# A nanobody against the loops of halocyanin

Halocyanin is a blue copper protein from Halobacteria. The target here, which may be a single domain of it, has this sequence: MGFAGCLGDDEIEGGTYGDWFRGANNFEGTVDRTGESEVVVEVGSGNGLSYDPAAVRISIGTTVVWDWTGIGGRHDVVELDGAFESELYLEEGRHFTHTFEEPGVYKYVCTPHRTSGMKGAVQVVE

The binder is a 123-residue nanobody that starts as: QVQLQESGGGLVQAGGSLRLSCAASGQYFEYISMGWFRQAPGKEREFVALISPDGGSTYYADSVQGRFTISRDNAETTVYLQMNSLKPEDTAVYYCAAIFGVDTTGEEEYDYWGQGTQVTVSS

The two are predicted to dock like this:
Amino acid sequence: MGFAGCLGDDEIEGGTYGDWFRGANNFEGTVDRTGESEVVVEVGSGNGLSYDPAAVRISIGTTVVWDWTGIGGRHDVVELDGAFESELYLEEGRHFTHTFEEPGVYKYVCTPHRTSGMKGAVQVVE
Amino acid sequence: QVQLQESGGGLVQAGGSLRLSCAASGQYFEYISMGWFRQAPGKEREFVALISPDGGSTYYADSVQGRFTISRDNAETTVYLQMNSLKPEDTAVYYCAAIFGVDTTGEEEYDYWGQGTQVTVSS
């Protein structure tokens, strides 16, 4: 059983997120934060056009805190199916939180920067 | 954060030239598109010119095409607007603006703005 070939291509083109992270700025797989009560995701990381981590795995009941860096202009956090939606913020700070009570995969985007690869996801597991 | 400061405005005779500068402070200059906008008294602010982060693409309003040239110097984190063949209708406050990730003429899309510099073209 080989261990080779488990890098970004499998994470980008298949599995949990389908093709959601194709073209994303900083997706390198899912960061596991299961068991934590609160998880911080930076908004405007890197060159200012990323969520960091791009994808996070959490337990039911976890609160995710989105923390704006103040870089990259105005950003929001908008889930594709309407499960959560922030306002646009320019300033640094922790402007938006959401507590996840249902398992599933929640894909979200920065509305002004969707075509620039600013995409994220939260995977909620039992 | 990005902070922008215009300079180089002033009074000039019709047919003359003027060069505006927009100095940027902060990191990430090479990732921002820069635009110039202007607002004449009693009029809405209008797009003048924009330049992509790498300087490879420029766009101009029809009213200034062929007379104005936008350029950038990433080492000095500065954008320039060379204005030639100035006309009285070019009289306005000129603003530089910056945006990450997109090139656009839509002023409402720009997140960072300078304070403006006055250009007055006498007949």
């Amino acid at each position: 059983m080989g261990f080779a070939g488990c890098l970004g291509d499998d994470e980008i083109e298949g599995g949990t997120y389908g093709d959601w992270f194709r073209g994303a700025n900083n997706f390198e797989g899912t960061v596991d934060r299961t068991g934590e009560s609160e998880v911080v995701v930076e908004v405007g990381s890197g060159n200012g056009l990323s969520y960091d981590p791009a994808a996070v795995r959490i337990s039911i009941g976890t609160t995710v805190v989105w923390d704006w860096t103040g870089i990259g202009g105005r950003h929001d956090v908008v889930e594709l199916d309407g499960a959560f939606e922030s306002e646009l913020y320019l300033e640094e700070g922790r402007h938006f939180t959401h507590t996840f009570e249902e398992p599933g995969v929640y894909k979200y985007v920065c509305t002004p920067h969707r075509t620039s690869g600013m995409k994220g996801a939260v995977q909620v597991v039992e | 954060q990005v902070q922008l400061q215009e300079s180089g405005g002033g009074l000039v005779q019709a047919g003359g030239s003027l060069r505006l500068s927009c100095a940027a402070s902060g990191q990430y200059f090479e990732y921002i598109s820069m635009g110039w906008f202007r607002q004449a008294p009693g009029k809405e602010r209008e797009f003048v010119a924009l330049i992509s982060p790498d300087g490879g693409s420029t766009y101009y309003a029809d009213s200034v095409q062929g007379r104005f040239t936008i350029s950038r110097d990433n080492a000095e984190t500065t954008v320039y607007l060379q204005m030639n063949s100035l006309k009285p209708e070019d009289t306005a406050v000129y603003y530089c603006a910056a945006i990450f990730g997109v090139d656009t003429t839509g002023e409402e899309e720009y997140d960072y703005w300078g304070q403006g510099t006055q250009v007055t073209v006498s007949s």

The site is made mostly of loops. It includes the target's Gly46, Asn47 and Leu49, a glycine-rich run from Gly70 to Arg74, and Leu90, Pro112 and His113, along with Ser116 in a helix. The nanobody reaches it mainly through two loops of its own, CDR1 and CDR3. Residues are numbered sequentially along each chain, not by an antibody numbering scheme.

Every structure and binding effect below is a computational prediction, with no laboratory measurement behind it. Each candidate is made from the best design so far, the working design, and compared with it.

## CDR3 position 106 and the CDR1 contact with Asn47

As a result of mutating the binder's Gly106 to Arg, predicted affinity holds about level. Neither residue makes a steady contact with the target from this spot in CDR3, so the long, positive side chain probably has nothing to engage. The working design keeps its glycine.

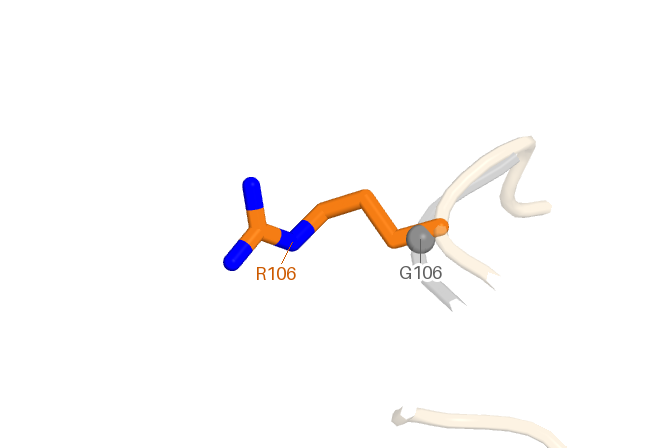
Gly106 to Arg, with no target residue near enough to draw; close-ups show the old side chain in gray, the new one in orange and target residues in blue. The close-ups each come from a single predicted structure, whose polar contacts are dashed; the text counts only contacts that most of the models share.

Honestly, the Tyr28 to Met mutant looks like a step backward for predicted binding. In CDR1, the tyrosine rests against the target's Asn47 and Ile71, while the methionine version has no reliable bound pose. A flexible chain may be a poor substitute for a broad, rigid ring on these loops. Tyr28 stays.

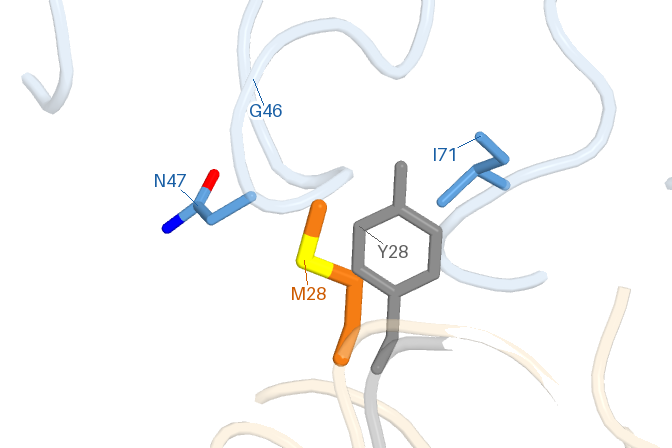
Tyr28 to Met, beside the target's Gly46, Asn47 and Ile71.

## The CDR3 stretch facing Gly73 and Arg74

Adding the Tyr110 to Ser mutation to the binder is expected to make binding much weaker. The tyrosine only grazes the target's Arg74, yet with serine the nanobody cannot be placed with confidence. So light a contact doesn't explain the loss. The ring may help hold CDR3 in shape, and it stays in the working design.

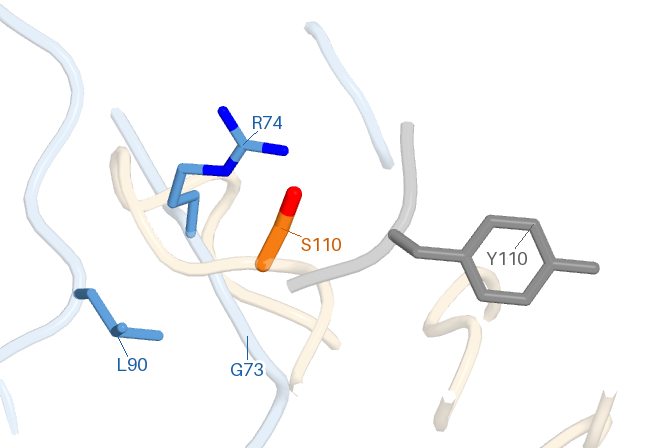
Tyr110 to Ser, overlaid on the working design's pose near the target's Gly73, Arg74 and Leu90.

Modeling suggests that, upon mutating Tyr112 to Gln, the binder loses a great deal of affinity. This tyrosine lies against the target's Gly73 and Leu90 and hydrogen bonds to the Gly73 backbone. Glutamine can also form hydrogen bonds, but it yields no convincing complex and is dropped. The likely loss is the flat ring, since a glycine leaves its backbone exposed for a ring to lie on.

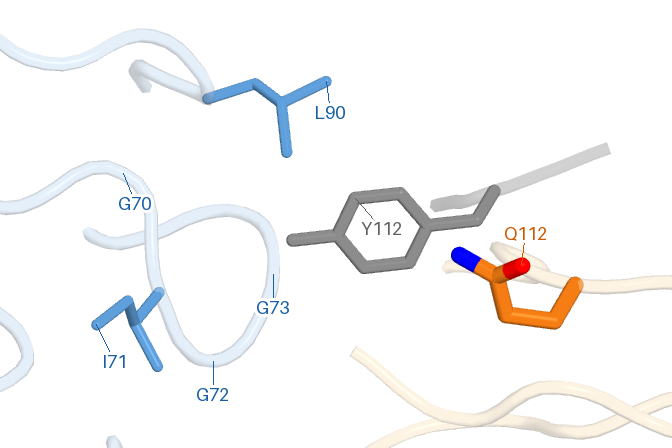
Tyr112 to Gln, with the target's Gly70 through Gly73 and Leu90.

Under the variant combining Asp111 to Asn with Tyr112 to Trp, interaction with the target is predicted to be strongly disfavored. The binder's Asp111 nestles against Gly73 and Arg74, forming a salt bridge with the arginine and a hydrogen bond to its backbone. Asparagine removes the charge, while tryptophan puts a larger ring next door. No dependable pose emerges, and either mutation could be responsible. Neither is kept.

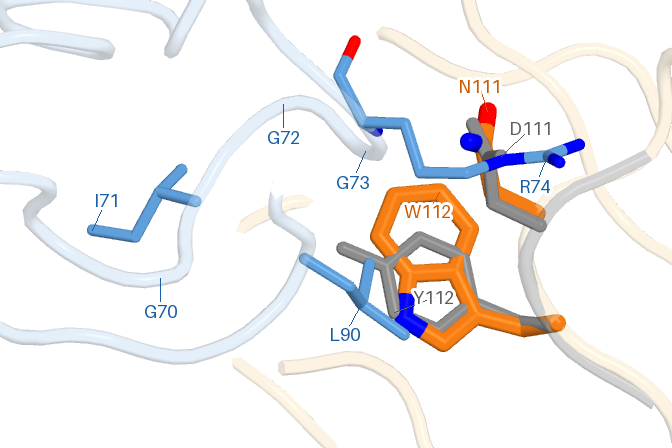
Asp111 to Asn and Tyr112 to Trp, overlaid on the working design's pose with the target's Gly70 through Arg74 and Leu90.

## Around Asn47, Arg74 and the His113 region

As a result of mutating Tyr31 to Leu and Phe100 to Tyr, predicted affinity increases. In CDR1, leucine takes over the tyrosine's contact with the target's Asn47. In CDR3, Tyr100 does what phenylalanine did, lying on Gly72 and hydrogen bonding through its backbone to His113.

The new contact appears elsewhere, as the binder's Tyr28 gains a hydrogen bond to the backbone of the target's Gly46. CDR1 may be settling a little differently, but the credit can't be divided between the two mutations. Both enter the working design.

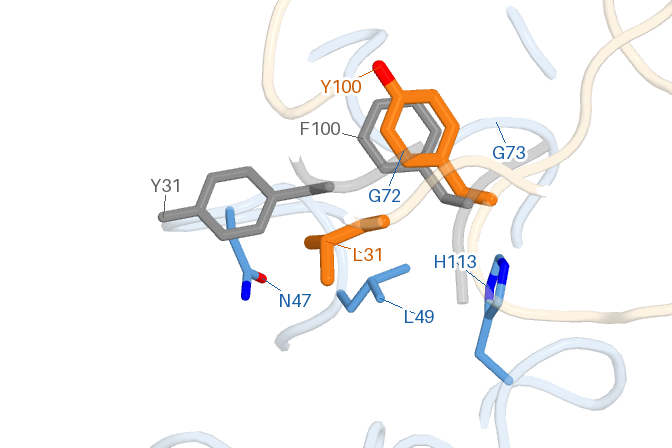
Tyr31 to Leu and Phe100 to Tyr, among the target's Asn47, Leu49, Gly72, Gly73 and His113.

Honestly, the Asp111 to Glu mutant looks like a big step backward in the model. Glutamate keeps the negative charge, but the binder no longer finds a credible pose. Aspartate reaches both the side chain and the backbone of the target's Arg74, and an extra carbon may spoil that geometry. Charge alone appears insufficient, and Asp111 stays.

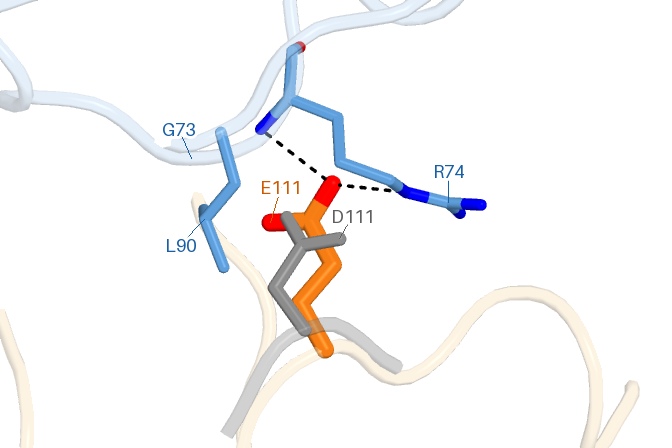
Asp111 to Glu, near the target's Gly73, Arg74 and Leu90.

Adding Gly101 to Asp and Val102 to Ala to the binder is predicted to make binding weaker. The aspartate keeps the glycine's backbone hydrogen bond to the target's Ser116, and its side chain adds hydrogen bonding and close contact with that serine. Valine brushes the target's Pro112 and His113, whereas alanine reaches only Pro112. The contacts show a gain and a loss, and this pair alone can't say which mutation does the harm. It is set aside.

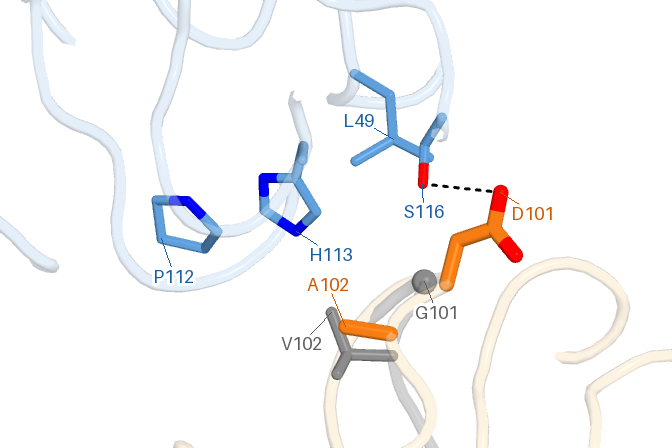
Gly101 to Asp and Val102 to Ala, with the target's Leu49, Pro112, His113 and Ser116.

Modeling suggests that, upon mutating Asp111 to Thr, the binder's affinity falls steeply. Threonine is short and polar, but it is neutral and cannot form the salt bridge to the target's Arg74, and the pose becomes uncertain. Taken with the glutamate result, this implies the position needs both aspartate's charge and its length. The working design is unchanged.

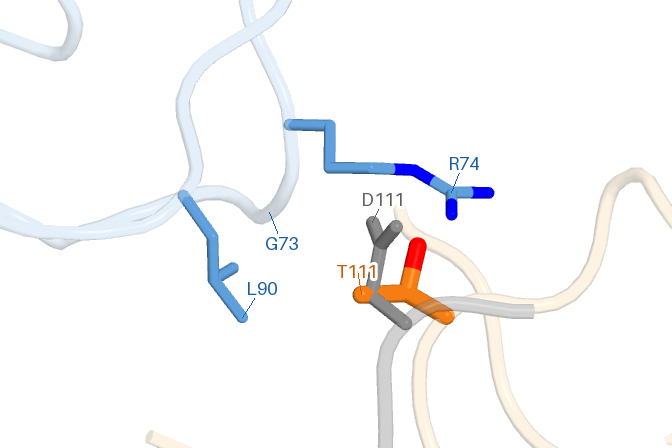
Asp111 to Thr, beside the target's Gly73, Arg74 and Leu90.

Under the Tyr28 to Glu variant, the modeled interaction is heavily disfavored. In the working design, the tyrosine covers the target's Asn47 and Ile71 and hydrogen bonds to the Gly46 backbone. Glutamate gives no trustworthy pose. Like methionine it lacks a ring, and it also brings a charge toward a greasy isoleucine, which may add to the cost. Tyr28 remains.

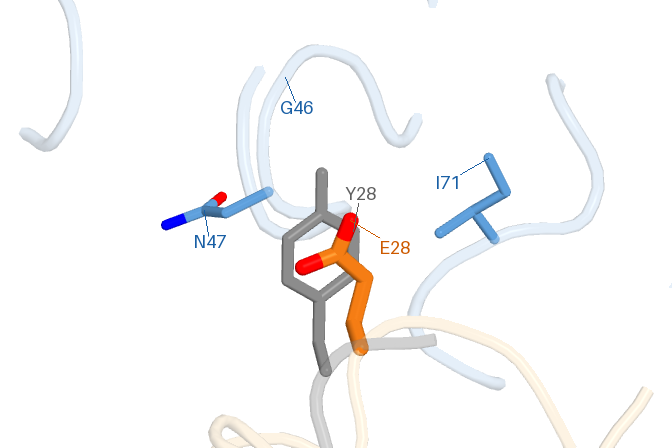
Tyr28 to Glu, facing the target's Gly46, Asn47 and Ile71.

## Leu90, the glycine-rich loop and Ser116

As a result of mutating Glu109 to Ser and Tyr112 to Arg, predicted affinity drops sharply. In the working design, Glu109 hydrogen bonds through its backbone to the target's Arg74, and Tyr112 covers Gly73 and Leu90. The double mutant has no well-defined pose and is discarded. Serine removes a negative charge near the target's arginine, while the new arginine replaces a ring with a positive chain. Either could plausibly hurt.

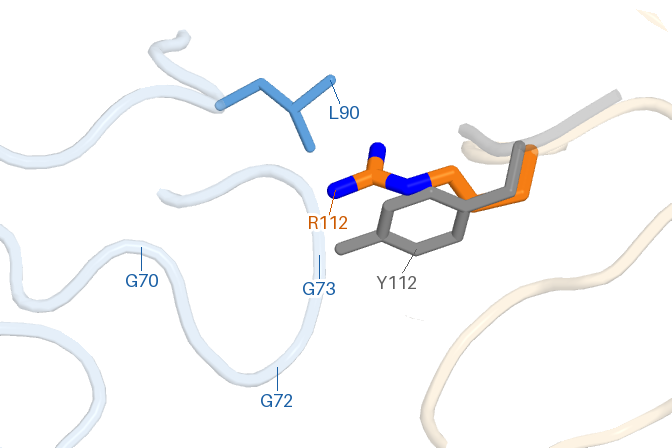
Tyr112 to Arg, with the target's Gly70, Gly72, Gly73 and Leu90.

Honestly, the Tyr112 to Phe mutant looks like an improvement in predicted binding. Phenylalanine gives up the hydrogen bond to the backbone of the target's Gly73 but still lies against Gly73 and Leu90. The ring therefore seems to be what matters, in line with the glutamine result. The hydroxyl may cost more to pull out of water than its hydrogen bond repays. Phe112 joins the working design.

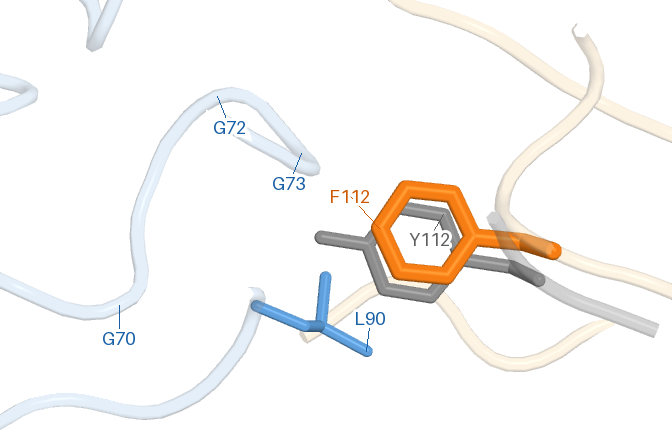
Tyr112 to Phe, alongside the target's Gly70, Gly72, Gly73 and Leu90.

Adding Leu31 to Ala and Tyr100 to Ile to the binder should, by prediction, make binding far weaker. Leu31 touches the target's Asn47, while Tyr100 lies on Gly72 and bonds through its backbone to His113. With the pair replaced, the model finds no convincing fit. Alanine may be too short, or branched isoleucine may sit poorly on the glycine, and the two effects can't be separated. Neither mutation is kept.

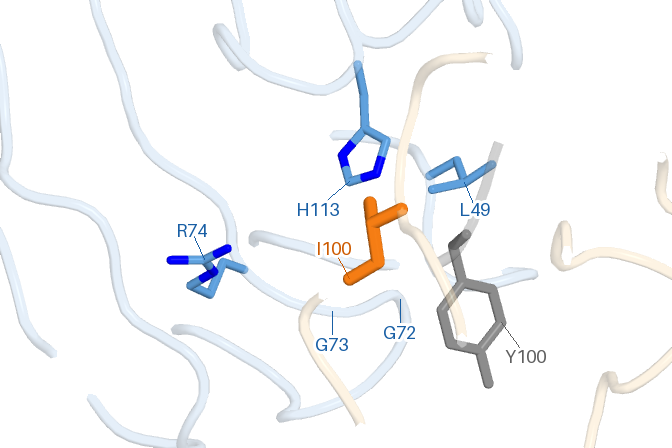
Tyr100 to Ile, overlaid on the working design's pose with the target's Leu49, Gly72, Gly73, Arg74 and His113.

Modeling suggests that, upon mutating Leu31 to Ser and Tyr100 to Thr, the binder loses much of its affinity. These small polar residues offer less surface to the target's Asn47 and Gly72, and again the pose is unreliable. Between them, the two positions seem to need bulk, though neither is tested alone. Leu31 and Tyr100 stay.

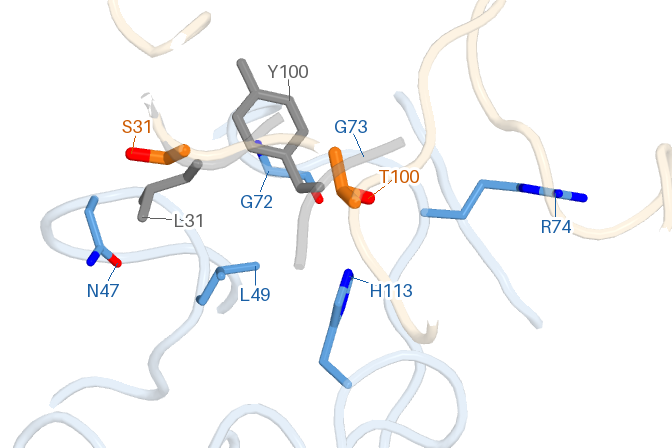
Leu31 to Ser and Tyr100 to Thr, overlaid on the working design's pose with the target's Asn47, Leu49, Gly72, Gly73, Arg74 and His113.

Under the Gly101 to Asp variant, interaction with the target is predicted to be favored. The backbone hydrogen bond to the target's Ser116 persists, and the new side chain presses against that serine and hydrogen bonds to it too. A carboxylate is a good acceptor for a serine, which plausibly explains the gain, and Asp101 is carried forward.

The same contacts appear in the earlier pairing with Val102 to Ala, so the alanine is the likely liability there. That remains an inference, because the working design has since acquired Phe112.

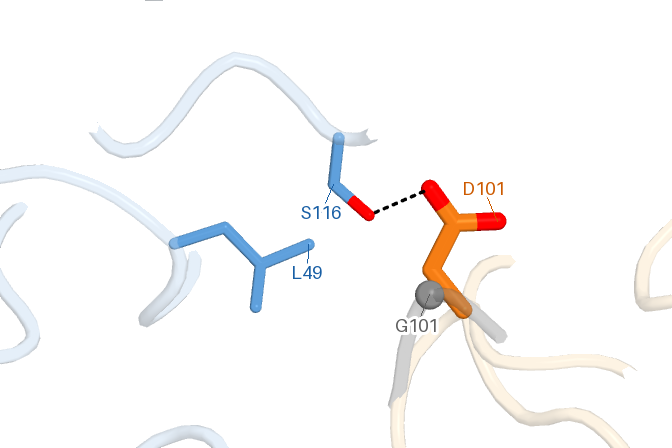
Gly101 to Asp, next to the target's Leu49 and Ser116.

## What the halocyanin site wants

The best design carries Tyr31 to Leu, Phe100 to Tyr, Gly101 to Asp and Tyr112 to Phe. It is predicted to bind far better than the starting nanobody, with a confidently modeled interface. Its sequence is: QVQLQESGGGLVQAGGSLRLSCAASGQYFELISMGWFRQAPGKEREFVALISPDGGSTYYADSVQGRFTISRDNAETTVYLQMNSLKPEDTAVYYCAAIYDVDTTGEEEYDFWGQGTQVTVSS

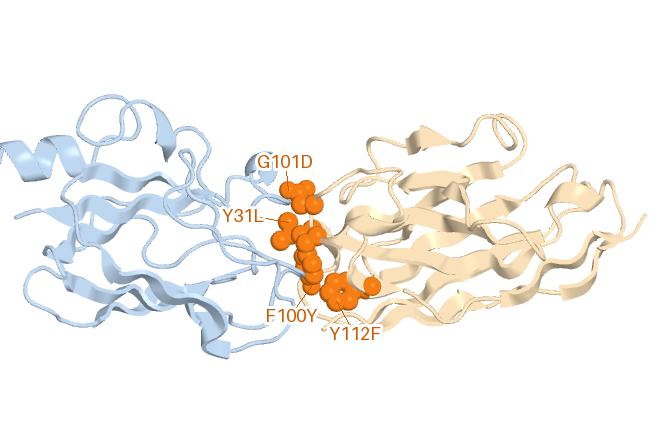
The final complex, with the target in pale blue, the binder in pale orange and the side chains that differ from the start as orange spheres.

The predictions favor flat rings against the target's loops: the binder's Tyr28 on Asn47 and Ile71, Tyr100 on Gly72, and Phe112 on Gly73 and Leu90. At binder position 112, phenylalanine beats tyrosine despite losing a hydrogen bond. Leu31 suits the contact with Asn47, although its benefit is seen only together with Tyr100.

For polar contacts, they favor Asp111 against the target's Arg74 and Asp101 against Ser116. Backbone hydrogen bonds support these, running from the binder's Glu108 and Glu109 to Arg74 and from Tyr100 to His113. The framework's Gln1 also bonds to the backbone of the target's Gly70.

The predictions argue against flexible or charged replacements for the rings at binder positions 28 and 112, against shrinking 31 and 100 together, and against replacing Asp111, even with glutamate. They also favor keeping Tyr110 and probably Val102, though both touch the target only lightly.